Q: What surface of the target does this binder cover?

A: The target is a putative zinc- or iron-chelating domain-containing protein from Desulfacinum infernum. The binder, a nanobody, covers a patch of helices and adjoining loops where hydrophobic side chains lie among acidic ones. Every structure and binding effect described here is a computed prediction, not a measurement.

Q: The target sequence is: MSRKSYGAPDFTLEDLYAMIPEMQCIDGCTECCRRFGVPSRTPLEDARIREYLASQGRTVLPAQGTTCPYLTDRGCTIYPVRPFTCRLFGTSPNYLCPHGARPLELLHEDLEAEIFARYQDFFHRGA

The starting nanobody is: QVQLQESGGGLVQPGGSLRLSCAASGRTFSSARHSWFRQAPGKEREFVAVAFFKFGLSFYADSVQGRFTVSRDDAKNTVYLQMNSLKPEDTAVYYCAISELDRYGGRYSYWGQGTQVTVSS

Here is the predicted structure of the unmutated complex.
Amino acid sequence: MSRKSYGAPDFTLEDLYAMIPEMQCIDGCTECCRRFGVPSRTPLEDARIREYLASQGRTVLPAQGTTCPYLTDRGCTIYPVRPFTCRLFGTSPNYLCPHGARPLELLHEDLEAEIFARYQDFFHRGA
Amino acid sequence: QVQLQESGGGLVQPGGSLRLSCAASGRTFSSARHSWFRQAPGKEREFVAVAFFKFGLSFYADSVQGRFTVSRDDAKNTVYLQMNSLKPEDTAVYYCAISELDRYGGRYSYWGQGTQVTVSS
Repeated sequence: MSRKSYGAPDFTLEDLYAMIPEMQCIDGCTECCRRFGVPSRTPLEDARIREYLASQGRTVLPAQGTTCPYLTDRGCTIYPVRPFTCRLFGTSPNYLCPHGARPLELLHEDLEAEIFARYQDFFHRGA
Repeated sequence: QVQLQESGGGLVQPGGSLRLSCAASGRTFSSARHSWFRQAPGKEREFVAVAFFKFGLSFYADSVQGRFTVSRDDAKNTVYLQMNSLKPEDTAVYYCAISELDRYGGRYSYWGQGTQVTVSS
């Protein structure tokens, strides 16, 4: 149900990810991938990750302490389909990179609120 | 090959208005993040505005909220920044940027060369 027709197409995960500013991480830094374990994800993101892994003959990996099981010497092995939380970290005043890396645009409060509101919709989709 | 070109900068008195243009060539951008930044001498580049035209959304830095408006002319593949009630502190080089994701999660960003806006009493 829509309160008002805007003529806009359906909002996708790719649209959500595009709203998040690009991080300018320190070259070679994987510290966040070593601190938070298996990345949190919505059902739709989980399905997307499973499909990506299956296309490579792989399956989901179990949690192993605080290091993301998808991290290797060559970086994140699910990078193209990494979930919202991995994309958001460092871009918001509420989730700053402790090593000083910053995006070109630190998230403004109103934009961050919009991003999270839309992110919450994905907890109910794809289930 | 994508190229962005800003235009419409110049000298204006406080309280005046200018409209900046960001013309894109090469192709159109349906799901892109369209941004404006500015950089005053001796300062770091700062965010001005971002728009997601596919969904009719736009967001502005607090310092320009209510005075600046982003819009797009799809026929001309051009994004505009309408700047009203200009103040001396709006003096800067203004840059447009377009950012998008490919299907593999890679982000592509394109920047213009900048246009000077000077607000002088």

Numbering runs sequentially along each chain, with no antibody scheme. Taking this nanobody as the current lead, what comes of F to D at position 52 with F to Y at position 55, both in CDR2?

A: Predicted affinity decreases sharply. In the lead, F52 rests on target M19, and F55 on target F11 and D15. The mutant cannot be placed reliably. A charge beside methionine may be costly, but the two replacements are not separated here.

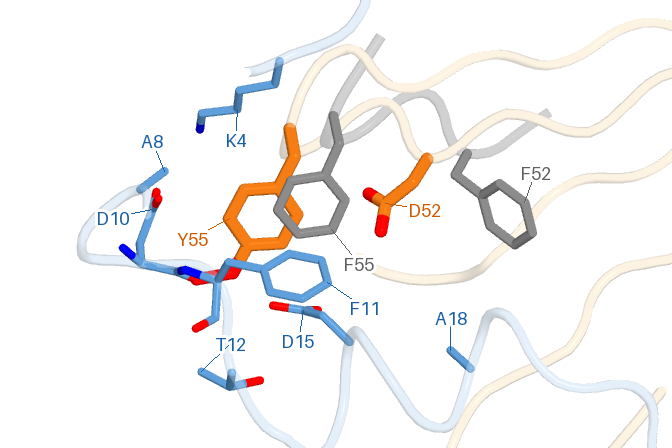
Replacements at binder positions 52 and 55 near target F11, D15 and A18, with old side chains gray, new ones orange and target residues blue. Each close-up shows one of several predicted models, with close polar atoms joined by dashes; the description keeps to bonds found in a majority of the models.

Q: And F to W at position 52 alone?

A: That mutant is much less likely to bind, by the model, and has no dependable pose. Tryptophan keeps the aromatic character, so the space beside target M19 may be selective about shape.

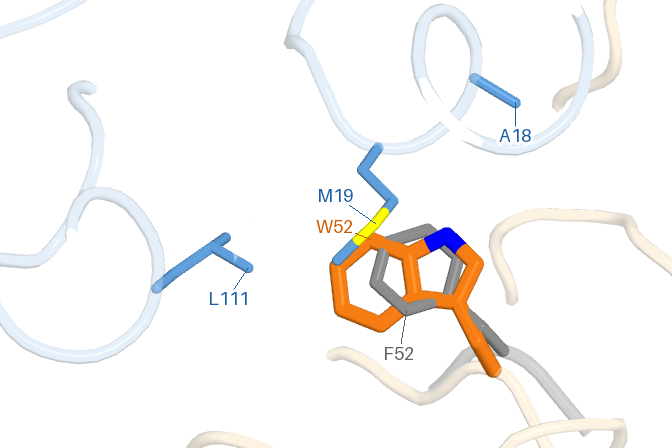
F to W at binder position 52, with target A18, M19 and L111.

Q: What about F to G at position 59 in CDR2, with Y to E at position 104 in CDR3?

A: Predicted binding is reduced. Binder F59 lies against target D110, L111 and E114, and glycine gives up that helical surface. Binder position 104 only grazes the target's P80 loop either way. Elsewhere, binder L101 gains target E14, while binder R33 loses its hydrogen bond to target A18. The missing ring at 59 is a plausible cause, though not an isolated one.

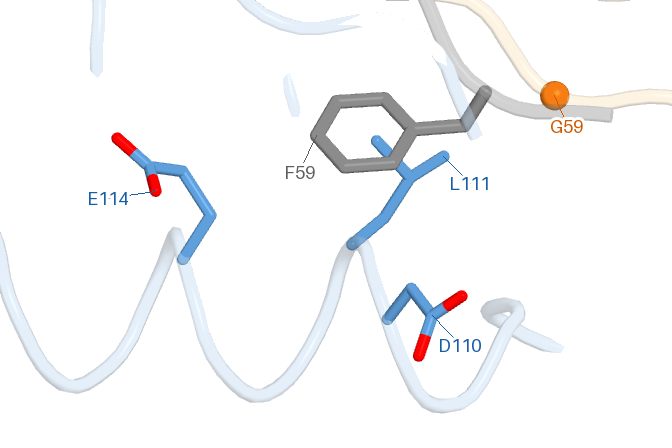
F to G at binder position 59, with target D110, L111 and E114.

Q: How does R to F at position 33, in CDR1, fare?

A: It comes out far behind in the prediction. Binder R33 hydrogen-bonds to the backbone of target A18 and M19, leans on target P21 and forms a salt bridge with target E105. Phenylalanine offers neither charge nor hydrogen bond donors, and no trustworthy pose emerges.

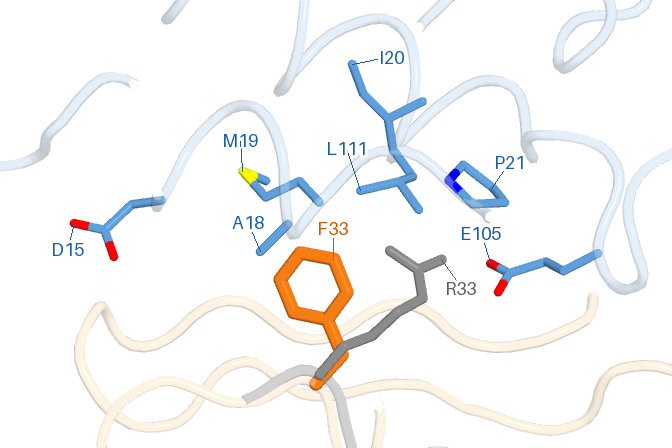
R to F at binder position 33, superimposed beside target A18, M19, P21 and E105.

Q: And R to Y at position 33?

A: This is predicted to destabilize the complex greatly, again leaving the pose uncertain. A tyrosine hydroxyl can donate a hydrogen bond, but presumably cannot match arginine's reach to both backbone carbonyls and a carboxylate.

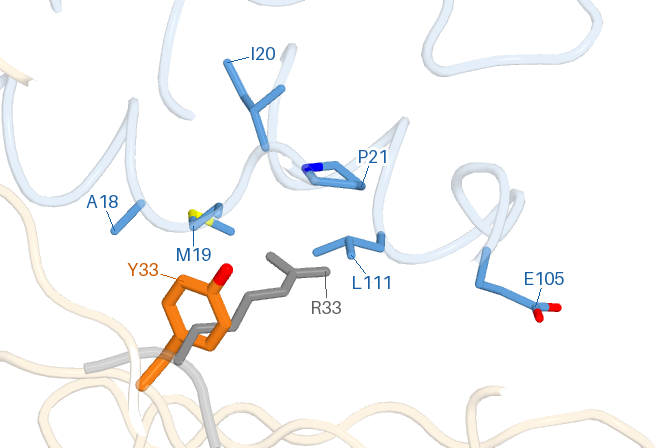
R to Y at binder position 33, with target A18, M19, P21 and E105.

Q: What does F to S at position 29, also in CDR1, do?

A: Predicted affinity increases, and this mutant becomes the current lead. Neither side chain keeps a steady hold on the target, although binder K54 gains packing against target D15. The contacts do not really explain the gain, which may come indirectly from loop shape.

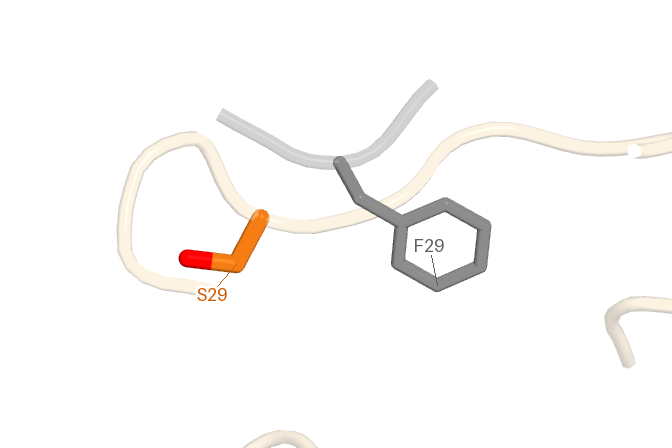
F to S at binder position 29, superimposed, with no target residue near enough to draw.

Q: Suppose we combine R to W at position 33, F to W at position 55, L to Y at position 57 and Y to W at position 104?

A: Predicted binding is greatly reduced, with no reliable placement. In the current lead, L57 touches target E114, while Y104 nestles against target Y52, P80 and V81 and shares a backbone hydrogen bond with that valine. Added bulk could disturb these fits, but losing binder R33 may be enough by itself.

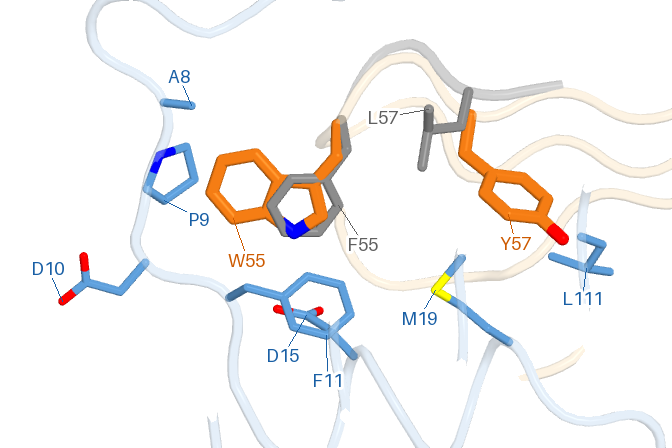
Replacements at binder positions 55 and 57, superimposed beside target F11, D15, M19 and L111.

Q: What about F to Y at position 55 on its own?

A: It comes out behind in the prediction. Tyrosine keeps the packing on target F11 and D15 and adds hydrogen bonds to target D15 and the D10 backbone, while binder R33 loses its bond to target A18. Perhaps the new bonds do not repay the cost of stripping water from the hydroxyl.

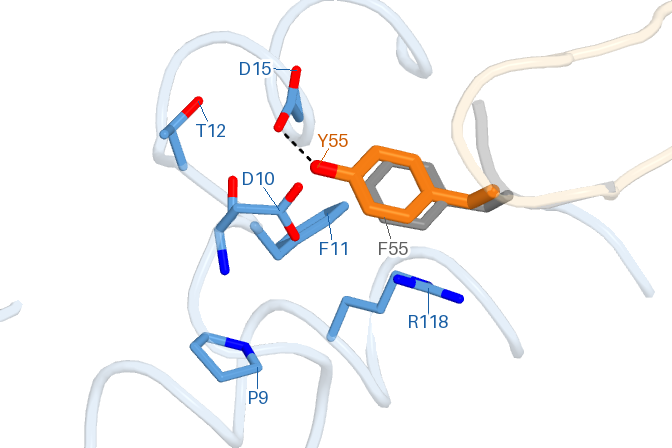
F to Y at binder position 55, with target D10, F11 and D15.

Q: And R to T at position 33 with F to I at position 59?

A: By the model, this mutant is far less likely to bind, and its pose is unresolved. Threonine is probably too short to span the target backbone and E105 as arginine does. Any effect of isoleucine facing target L111 cannot be separated from that.

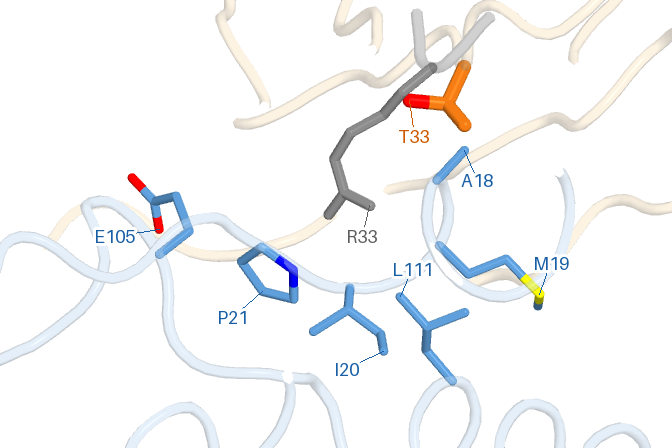
R to T at binder position 33, with target A18, M19 and E105.

Q: What follows from F to L at position 55 with R to Y at position 107, in CDR3?

A: Predicted binding is improved, and both replacements join S29 in the current lead. Leucine retains target F11 and D15 and also reaches M19. Tyrosine preserves arginine's contact with target E22 and its hydrogen bond to the target I20 backbone, adding one to the target Y17 backbone. Either the extended hydrophobic packing or the extra backbone bond could be responsible.

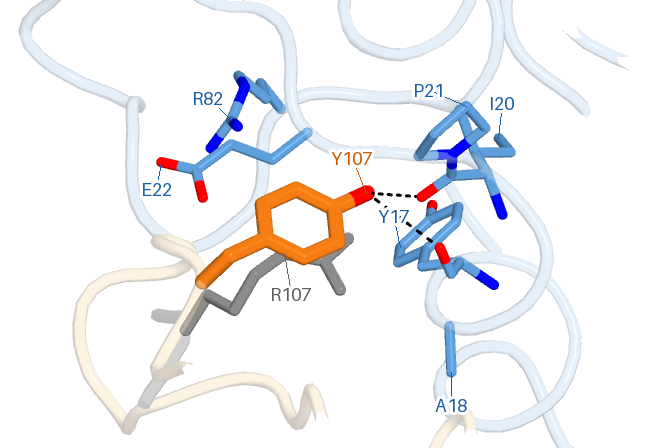
R to Y at binder position 107, with target Y17, I20 and E22.

Q: How about S to D at position 35, F to M at position 52, K to N at position 54 and G to Q at position 106?

A: Predicted affinity decreases steeply. Binder D35 loses serine's faint contact with target E105, whose charge may repel it. Binder M52 keeps target M19 but loses L111. Asparagine only brushes target D15, giving up lysine's salt bridge there and its bond to the target D10 backbone. Binder S31 and R33 also lose hydrogen bonds. Gains such as binder Q106 meeting target Y79 evidently do not compensate.

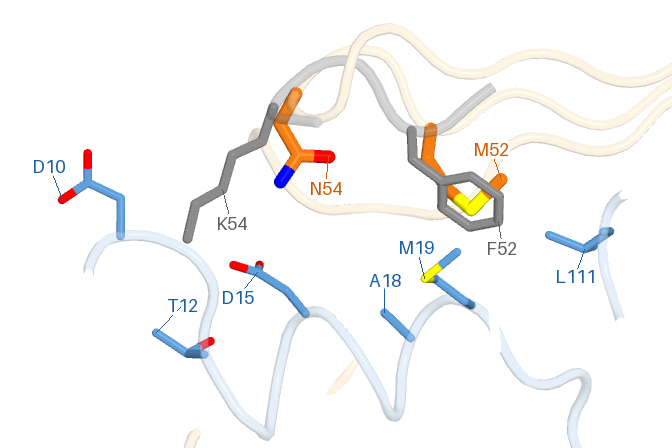
Replacements at binder positions 52 and 54, with target D10, D15, M19 and L111.

Q: And K to E at position 54 with L to W at position 55?

A: Predicted binding is essentially unchanged, so the current lead stays. Glutamate loses lysine's hold on target D10 and D15, as expected among like charges, while tryptophan covers target F11, D15 and M19 as leucine does. Either the salt bridge is dispensable or the larger ring offsets its loss.

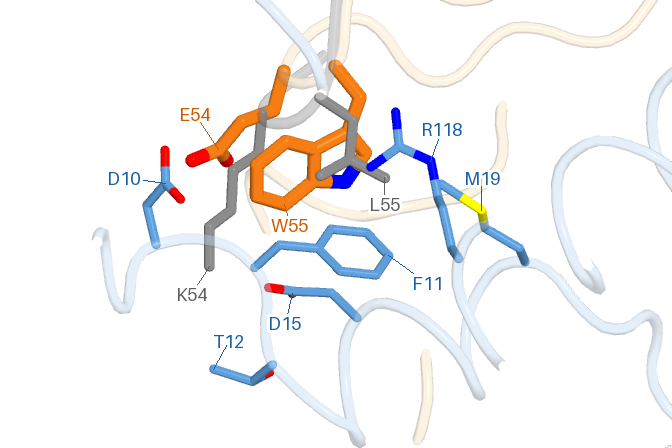
Replacements at binder positions 54 and 55, with target D10, F11, D15 and M19.

Q: What does S to T at position 58 do?

A: It comes out about level in the prediction and is not kept. Neither residue at this CDR2 position engages the target steadily, so the added methyl group probably has little to act on.

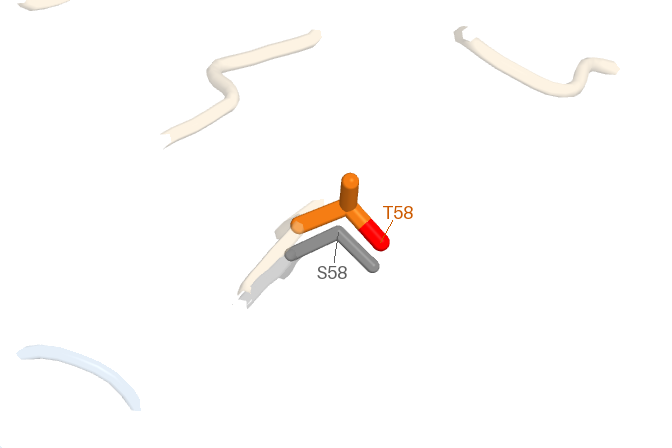
S to T at binder position 58, with no target residue near enough to draw.

Q: What about K to T at position 54 with L to N at position 57?

A: The pair is predicted to destabilize the complex strongly. Threonine loses target D10 and D15, and binder L55 also slips off D15. Asparagine merely skims target E114 and R118, where leucine sits against E114. Since losing the lysine can be tolerated, position 57 may matter, though nothing isolates it.

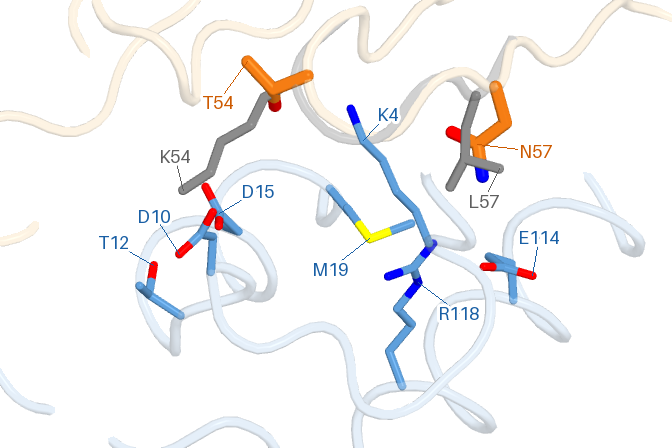
Replacements at binder positions 54 and 57, with target D10, D15, E114 and R118.

Q: And R to H at position 33 with F to Y at position 59?

A: There is a large decrease in predicted affinity, and no convincing pose. Histidine is shorter than arginine and mostly neutral, so it is probably a poor partner for target E105. The new hydroxyl at binder position 59, facing target D110 and L111, cannot be judged separately.

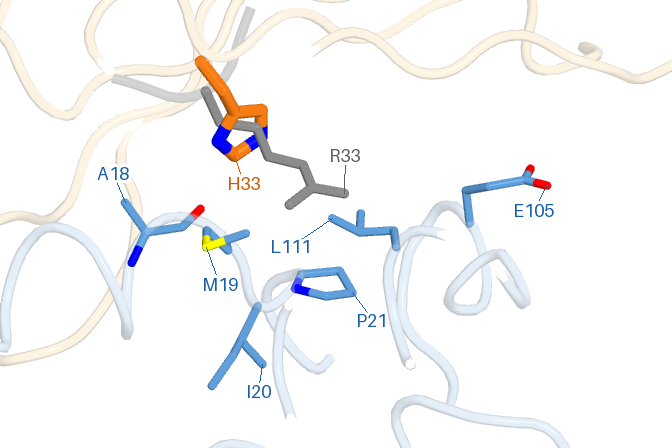
R to H at binder position 33, with target A18, M19 and E105.

Q: What happens with S to T at position 31, F to Y at position 52, L to V at position 57 and S to Y at position 109?

A: This mutant falls far behind in the prediction, and its contacts are uncertain. In the current lead, S31 hydrogen-bonds to target D15, F52 lies on target M19 and L111, L57 meets target E114, and S109 grazes target E22. A hydroxyl may suit the hydrophobic site at 52 poorly, but any of the replacements could contribute.

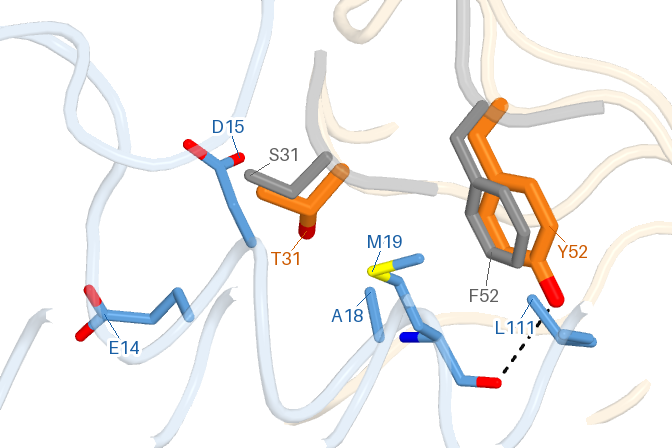
Replacements at binder positions 31 and 52, with target D15, M19 and L111.

Q: And L to I at position 55, G to D at position 56, S to T at position 99 and G to M at position 106?

A: Together they are predicted to stabilize the complex, and all enter the current lead. Isoleucine keeps target F11 and M19, trading D15 for R118. Aspartate lightly touches target S2 and K4, the latter of opposite charge, and binder position 99 still has no steady contact. Methionine gives CDR3 new hydrophobic packing on target Y79 and P80, and binder Y107 now settles against target Y17. The broader coverage may explain the gain, but no single replacement can be credited.

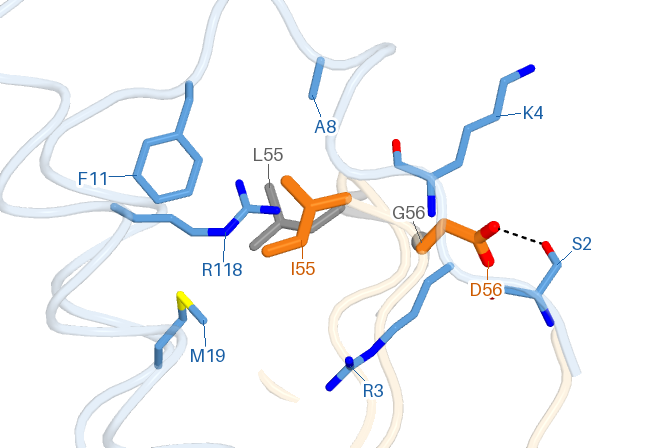
Replacements at binder positions 55 and 56, with target S2, K4, F11, M19 and R118.

Q: Which design is best overall?

A: That mutant, whose predicted binding is greatly improved over the start. It carries S29, I55, D56, T99, M106 and Y107. Its interface is modelled with confidence, and binder S29 now hydrogen-bonds to target E14.

Its sequence is: QVQLQESGGGLVQPGGSLRLSCAASGRTSSSARHSWFRQAPGKEREFVAVAFFKIDLSFYADSVQGRFTVSRDDAKNTVYLQMNSLKPEDTAVYYCAITELDRYGMYYSYWGQGTQVTVSS

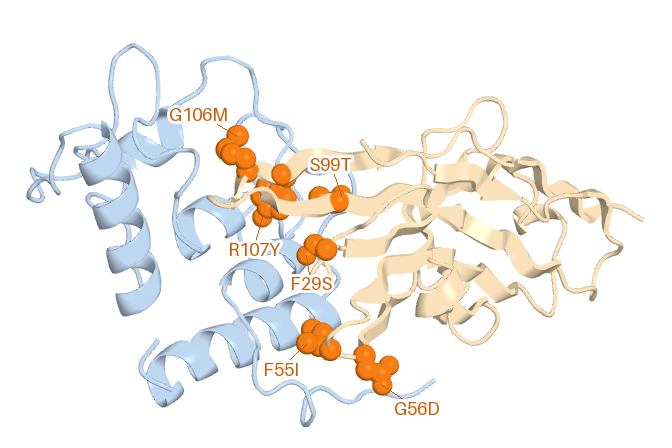
The whole final complex, with the target pale blue, the binder pale orange and side chains that differ from the start as orange spheres.

Q: So what does this target want from a binder?

A: The predictions favor arginine at binder position 33, linking the target's A18 and M19 backbone to E105, and phenylalanine at 52, against target M19 and L111. Every mutant replacing either falls far behind. With less direct evidence, they favor keeping binder L57 and F59 on the target helix from D110 to E114. Framework residues F37, F47 and W111 of the binder cover target L104 and E105 but are never varied.

Judging from combined replacements, the predictions also favor a branched aliphatic residue at binder position 55, tyrosine at 107 along the target backbone, and methionine at 106 against target Y79 and P80. Serine at 29 is favored on its own, while lysine at 54 suits target D15 without appearing essential. They argue against rings at 33, extra bulk or polarity at 52, and tyrosine at 55, whose added hydrogen bonds come with lower predicted affinity.